Minibinder design against ATP synthase factor B

A tyrosine, on a loop between a strand and a helix, is the landmark of this site on mitochondrial ATP synthase regulatory component factor B. The binder is a 94-residue minibinder. Every structure and outcome here is a model's prediction, with no experiment behind it.

Target sequence: MYRGFDHLDGLTCVEEIKLNKCIYIEDACLERLSSIENLHESLYMMEVVSCGNVTDRGVIALHKLRNLEYLFLSDLPGIKDKQTTVDRLKTALPRLDIALDLD

Starting binder: NEEEEEEEEDGDLGVRYRYDSEEGRLRISLGNSTIEFKFKGPELAFLVFLRMREEEEEEEEEEEEEEEEEEEEEERIRRRMLRILERLLDILDQ

Co-folded model of the target and the binder:
């Protein structure tokens, strides 16, 4: 059938997403966000700060955002192995600039 | 300076939408929790903003009933922001 957004995609409109103190966000939300094809085209920067229920799993899911160039992660106590998380993201997105402030 | 009583009208209960058509930003705040999306074009940001207001599912939070049970308000506030984010994602995922 006809798919209007295949041709329009007002969704290539989102360039930045910043989440601050969103404690109700869990990995599933980041996984959902990362699966939205329209964001794959335009999203180049993301910040996730003080979201206490996000873990390595949710952050790693962000690798699907192919055009992501900048990722700032801060105050995420759910991340247990930051080195592995960074390595996996950079393997999938070699140009990604990841800034971590995980103390 | 700006702390000469900033009032903080942000009152931890009111959801605030700040839409900037010149920069194409939609910022949604509730208490100190913030979700911000920057759109490539201001028209699309505006359309998303309108759709979120039209669906009014956030209007059903009639519990802003200033009755008394403020103590669990923090939980309501947090869930409300999650619903708002999920709505945004629904709109983007069409």
């Amino acid at each position: 059938m006809y798919r209007g957004f295949d041709h329009l995609d007002g969704l290539t409109c989102v360039e930045e997403i910043k989440l601050n103190k969103c404690i109700y966000i869990e990995d599933a939300c980041l996984e959902r966000l990362s699966s939205i094809e329209n964001l794959h085209e335009s999203l180049y920067m993301m910040e996730v700060v003080s979201c206490g229920n996000v873990t390595d799993r949710g952050v790693i899911a962000l690798h699907k955002l192919r055009n992501l160039e900048y990722l700032f992660l801060s105050d995420l106590p759910g991340i247990k192995d930051k080195q592995t998380t960074v390595d996996r993201l950079k393997t999938a997105l070699p140009r990604l600039d990841i800034a971590l402030d995980l103390d | 300076n700006e702390e000469e009583e900033e009032e903080e009208e942000d009152g931890d209960l009111g959801v605030r939408y700040r839409y900037d058509s010149e920069e194409g930003r939609l910022r949604i705040s509730l208490g100190n929790s913030t979700i911000e999306f920057k759109f490539k074009g201001p028209e699309l940001a505006f359309l998303v903003f309108l759709r979120m207001r039209e669906e009014e599912e956030e209007e059903e939070e009639e519990e802003e009933e200033e009755e008394e049970e403020e103590e669990e308000e923090e939980e309501r506030i947090r869930r409300r922001m999650l619903r708002i984010l999920e709505r945004l994602l629904d709109i983007l995922d069409q």

The binder's fourth strand pairs backbone to backbone with the target strand running from Glu15 to Asn20. Its second helix lies across the target's Tyr24, Ile25 and the helical stretch from Cys29 to Ile36. Swaps are always in the binder, and each candidate is built on and compared with the best design so far.

For the candidate with T34A, E75G and L89K, predicted affinity declines. On the binder's strand, Ala34 keeps the backbone hydrogen bond to target Asn20. In its second helix, Gly75 loses contact with target Tyr24, and Lys89 retains target Arg32 and Ile36 but loses Leu33. A lysine beside an arginine and greasy side chains seems a poor match, though no single swap can be blamed.

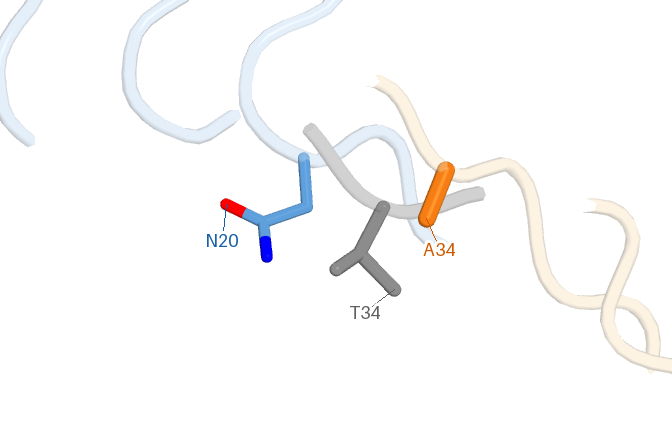
T34A beside target Asn20, with the old side chain gray, the new one orange and target residues blue. Throughout, dashed lines are the polar contacts of just the one model drawn; the discussion ignores those that don't recur across predictions.

The predicted change in binding for L92D is a decrease. Near the end of the binder's second helix, Leu92 rests against target Val14 and hydrogen-bonds through its backbone to target Asn38. Aspartate holds neither contact and the pose shifts, perhaps because a charge cannot replace that hydrophobic packing.

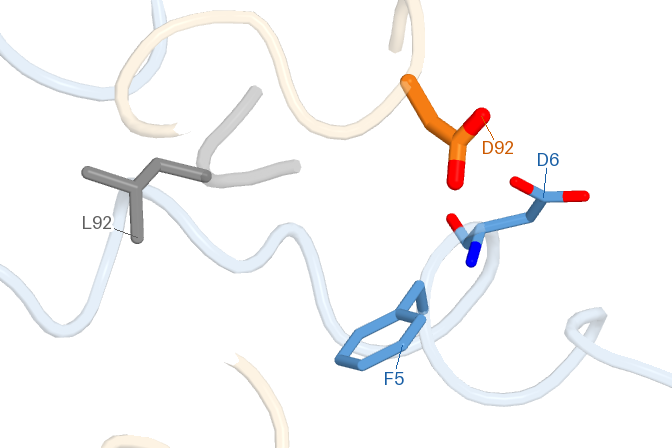
L92D with target Phe5 and Asp6, the old binder laid onto the new pose.

With F37S, L44N and L92E, the modelled complex is likely looser. On the binder's strand, Ser37 only grazes target Val14 and Ile17, which phenylalanine covered. In its first helix, Asn44 trades target Gly10 and Cys13 for Thr12. Binder Glu92 gains hydrogen bonds to target Thr12 and the backbone of Cys13 and Val14, but these apparently cannot offset replacing hydrophobic side chains with polar ones.

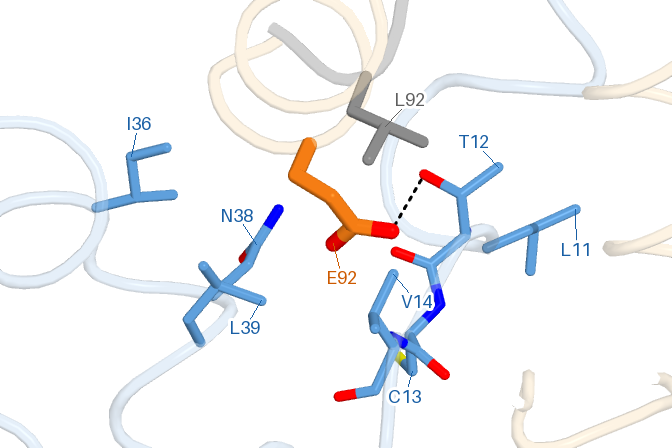
L92E among target Thr12, Cys13, Val14, Asn38 and Leu39.

R78I comes next, and predicted binding holds steady. Isoleucine in the binder's second helix meets target Ile23 and Tyr24 just as arginine does, suggesting that the charge adds little. Binder Ser33, Ile35 and Met81 also pick up contacts with that tyrosine, to no evident benefit. The starting design stays.

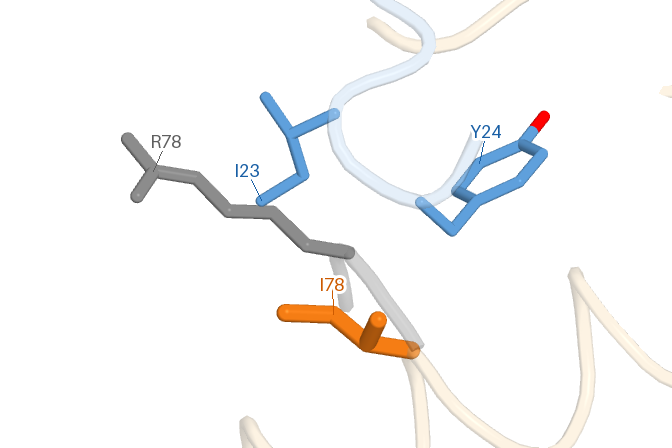
R78I beside target Ile23 and Tyr24.

The candidate with S33D and F37R looks like a large step backward in the prediction. The model cannot place it reliably, so its contacts are unknown. Both swaps put charge on the binder's pairing strand, where Ser33 bonded to the backbone of target Lys21 and Phe37 covered target Val14 and Ile17. Burying an arginine there would plausibly be costly.

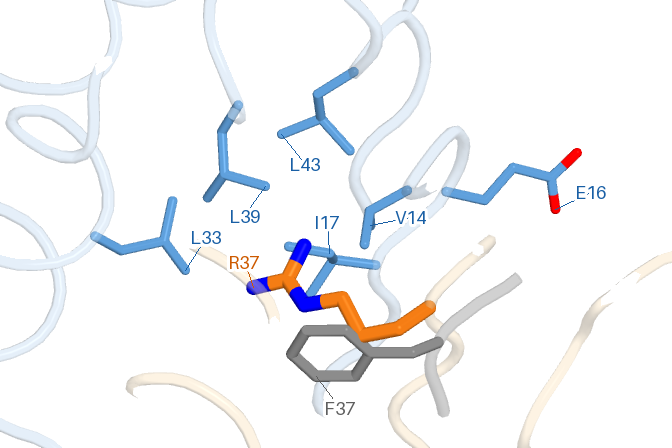
F37R near target Val14, Glu16 and Ile17, the variant laid onto the earlier design's pose.

For the M81F candidate, predicted affinity improves. Met81, in the binder's second helix, has no lasting contact with the target, whereas phenylalanine reaches target Cys22, Tyr24 and Ile25. The rigid ring probably fills hydrophobic space that the flexible methionine leaves open, outweighing the contacts lost nearby. This becomes the best design so far.

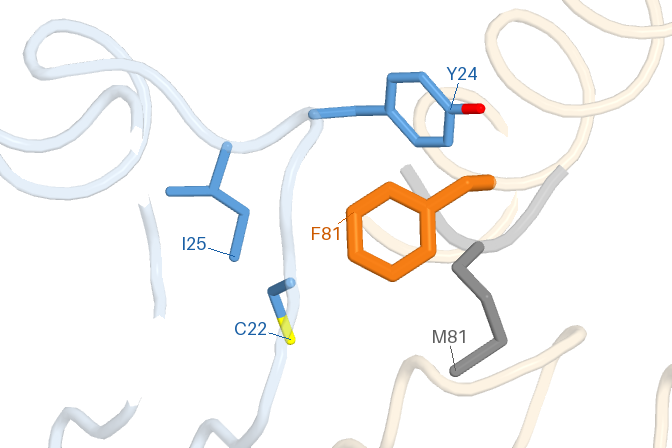
M81F with target Cys22, Tyr24 and Ile25.

The computed change in binding for S33M with L85F is an increase. On the binder's strand, Met33 gives up serine's hydrogen bond but lies along target Lys21, Cys22 and Tyr24. In the second helix, Phe85 brings a larger surface to leucine's partners, target Ile25 and Cys29. Either could add hydrophobic burial, and both are carried forward.

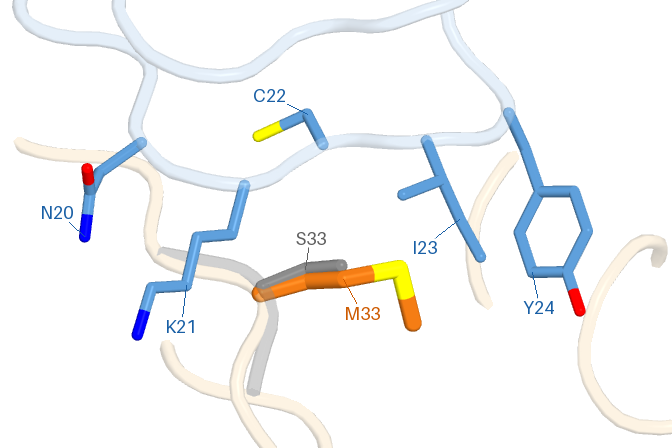
S33M beside target Lys21, Cys22 and Tyr24.

With D93A, the modelled complex is likely no tighter or looser. Binder Asp93, at the end of the second helix, has by now lost its starting salt bridge to target Arg32 and simply leans on target Ile36. Alanine does the same, so the acid appears dispensable. The swap is not kept.

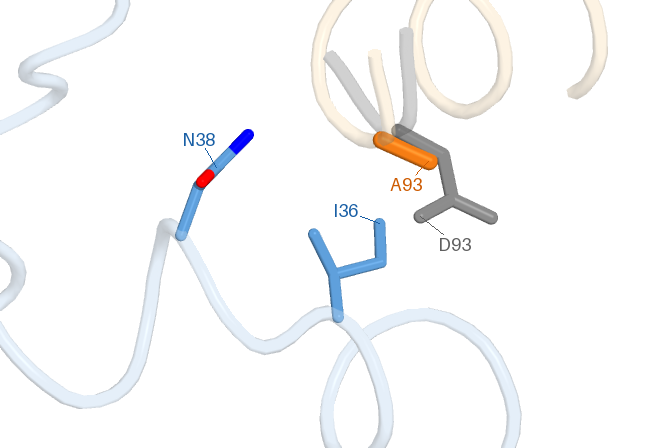
D93A near target Ile36 and Asn38.

E86D follows, and predicted binding stays level. Glu86 in the binder's second helix only brushes target Arg32, while aspartate forms a salt bridge with it. Exposed charge pairs often gain little because water competes for both partners. Glutamate stays.

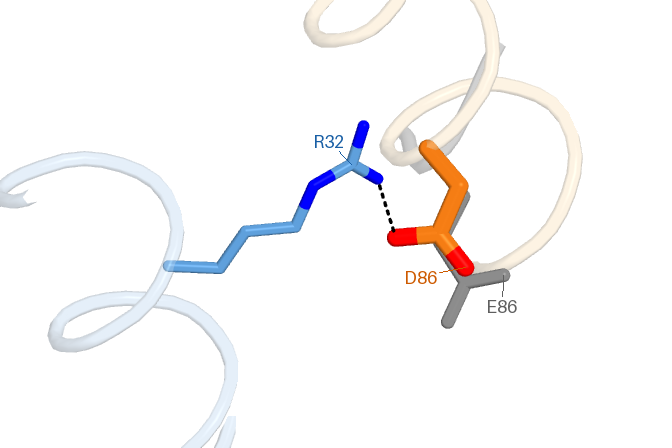
E86D beside target Arg32.

The I77L candidate looks like a wash in the model. Leucine in the binder's second helix settles against target Tyr24, which isoleucine only skims. The added contact may be too peripheral to matter, and it is not adopted.

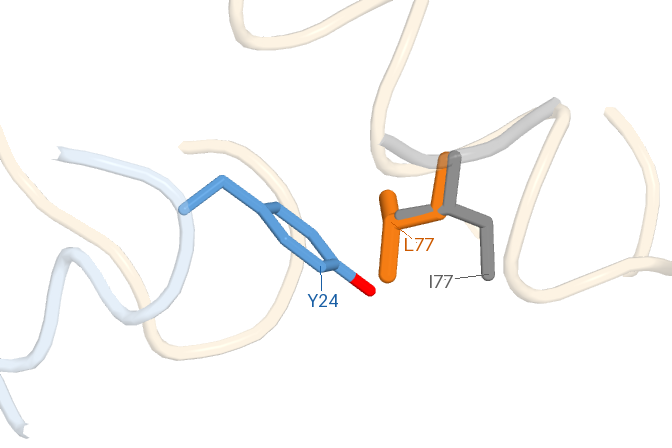
I77L beside target Tyr24.

For the candidate with N32G, K40R and I77L, predicted affinity holds steady. Binder loop position 32 hardly meets target Asn20 and Lys21 with either residue, and binder Leu77 again reaches target Tyr24. In the loop after the pairing strand, Arg40 keeps lysine's backbone bond to target Cys13 and adds a salt bridge to target Glu15. None is kept.

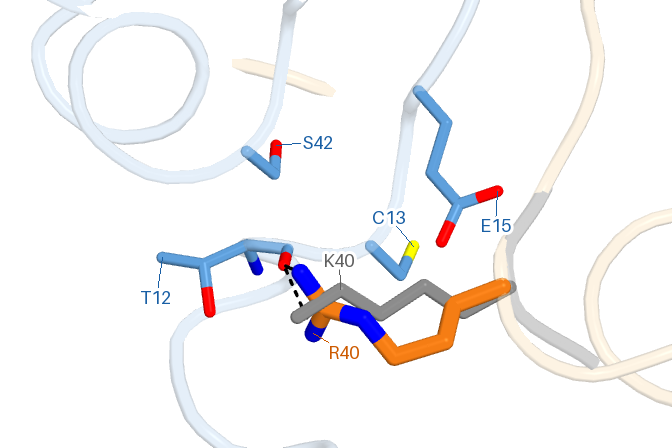
K40R near target Thr12, Cys13 and Glu15.

The predicted change in binding for K40R with D90S is essentially none. Binder Arg40 again pairs with target Glu15, while Ser90 in the second helix forfeits aspartate's salt bridge to target Arg32. The effects might cancel, or both might be small. The best design so far is unchanged.

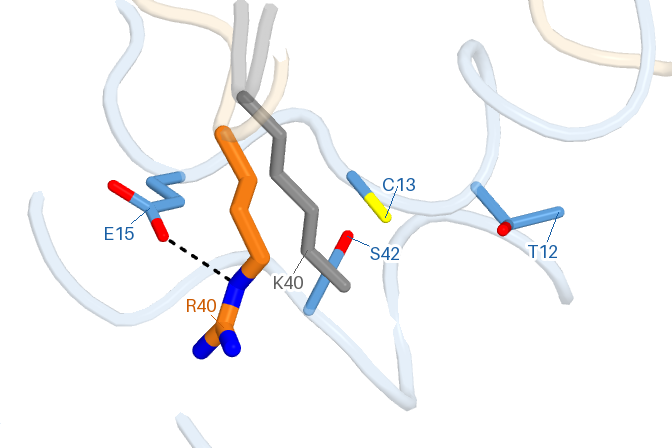
K40R with target Cys13, Glu15 and Ser42.

With E36Q, R78S and F81H, the modelled complex is likely much looser. Binder Gln36 keeps its backbone bond to target Lys18 but loses the packing against it, and binder Ser78 still touches target Tyr24. Binder His81 loses target Ile25, while binder Met33 comes away from the tyrosine. A polar ring where phenylalanine helped is a natural suspect, although the other swaps may share the cost.

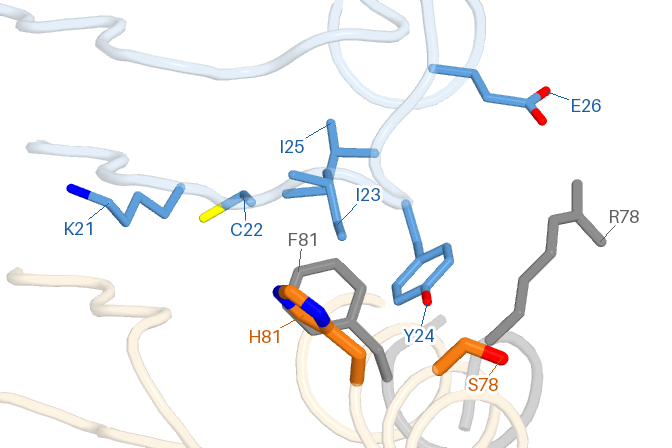
F81H and R78S along the target loop from Lys21 to Glu26.

F37L, K38R and L44M come together, and predicted binding improves. On the binder's strand, Leu37 keeps target Ile17 but releases Val14, and Arg38 moves the salt bridge from target Glu15 to Glu16 with the backbone pairing intact. In the first helix, Met44 lies against target Gly10, Leu11 and Cys13, a patch that leucine by now scarcely reaches. That fuller fit may explain the gain, though it is not tested alone. All three are carried forward.

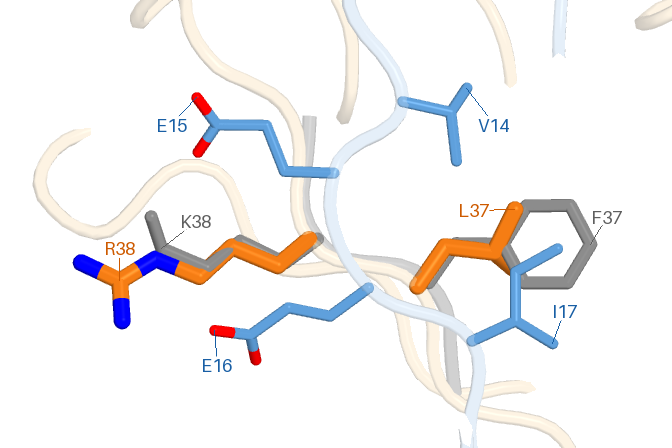
K38R and F37L along target Val14, Glu15, Glu16 and Ile17.

In the prediction, the E74D candidate looks about even. Either acid at this position in the binder's second helix only grazes target Tyr24. A salt bridge appears between binder Arg78 and target Glu26 without apparent benefit, and the swap is dropped.

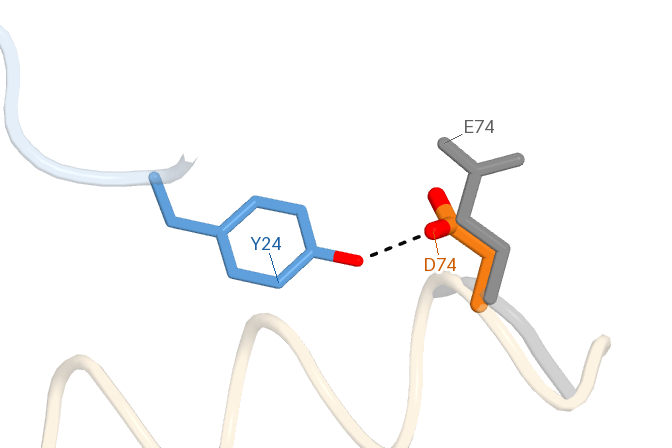
E74D near target Tyr24.

For the candidate with R38K and K40R, predicted affinity is about the same. Binder Lys38 returns its salt bridge to target Glu15, which binder Arg40 also engages, and hydrophobic contacts around target Cys13, Val14 and Ile17 reshuffle. The backbone bonds persist, so the choice of basic residue seems secondary. Neither swap is kept.

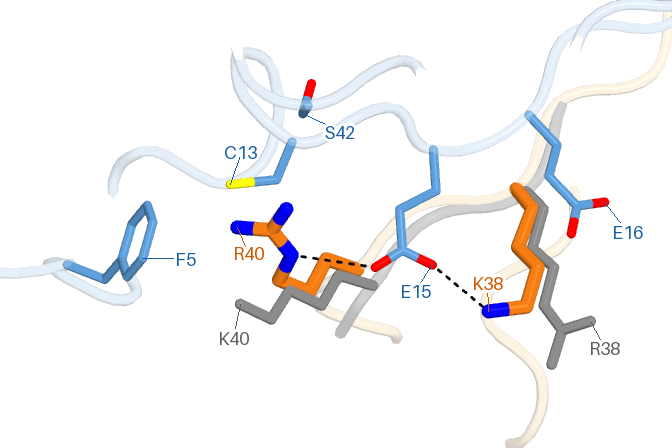
R38K and K40R with target Cys13, Glu15 and Glu16.

The computed change in binding for R38K, E74D and I77L is negligible. Binder Lys38 again favors target Glu15, while binder Leu77 touches target Tyr24 and Asp74 stays marginal. Since E74D and I77L were each neutral alone, this suggests that the earlier gain owes more to F37L or L44M than to K38R. Nothing is carried forward.

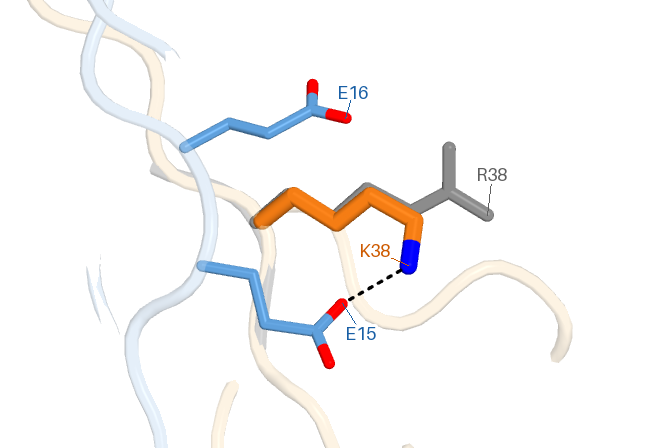
R38K beside target Glu15 and Glu16.

With I35D, F39L and E74Y, the modelled complex is likely far looser. No trustworthy placement emerges, so only the old contacts offer clues. On the binder's strand, Ile35 rests on target Leu19 and Phe39 covers target Cys13 and Val14, while helix residue Glu74 is peripheral. An acid facing leucine looks the most disruptive, but the swaps cannot be separated.

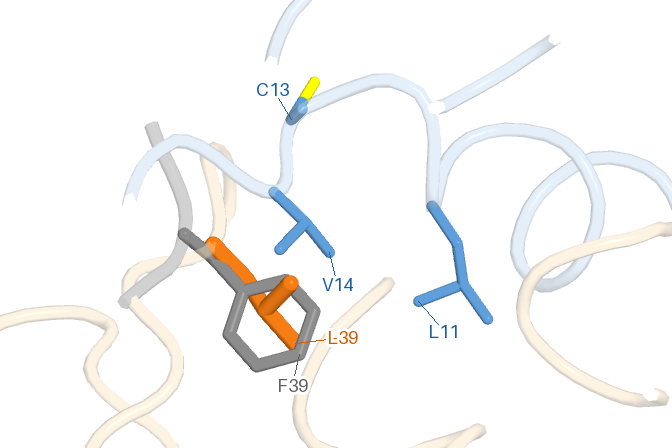
F39L near target Leu11, Cys13 and Val14.

The best design overall carries S33M, F37L, K38R, L44M, M81F and L85F. Its predicted binding is far better than that of the starting design, and its interface is modelled with confidence.

Final binder: NEEEEEEEEDGDLGVRYRYDSEEGRLRISLGNMTIELRFKGPEMAFLVFLRMREEEEEEEEEEEEEEEEEEEEEERIRRRFLRIFERLLDILDQ

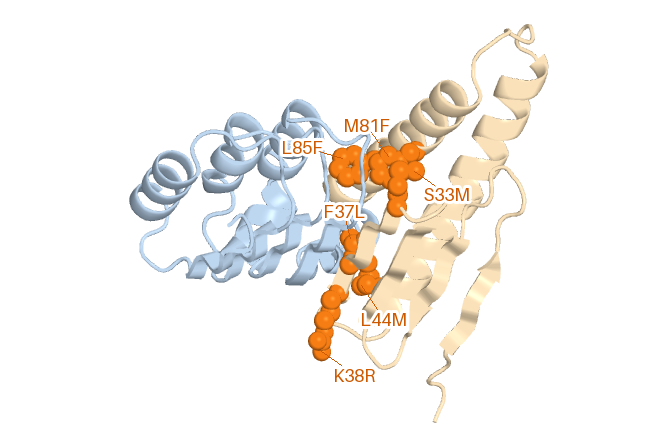
The whole final complex, with the target pale blue, the binder pale orange and side chains that differ from the start as orange spheres.

The predictions favor a binder that pairs its backbone with the target from Cys13 to Asn20, through binder positions 34, 36, 38 and 40, and covers the neighboring surface with hydrophobic side chains. On the strand, that means isoleucine at 35 against target Leu19, leucine or phenylalanine at 37 against target Ile17, and phenylalanine at 39 against target Cys13 and Val14. Lysine and arginine serve about equally at 38 and 40, opposite the target's glutamates.

The clearest single gain is phenylalanine at binder position 81, against target Cys22, Tyr24 and Ile25. Binder Met33 and Phe85 extend that cluster and are favored as a pair, while Met44, over target Gly10, Leu11 and Cys13, is favored as part of a group. Leucines at binder positions 89 and 92 are worth keeping toward the end of the helix.

The main thing to avoid is a charged or polar side chain at these hydrophobic positions. Every candidate that introduces one is predicted to bind less well, although only L92D shows this in isolation. Extra salt bridges at the rim and light touches on target Tyr24 leave predicted binding about where it was.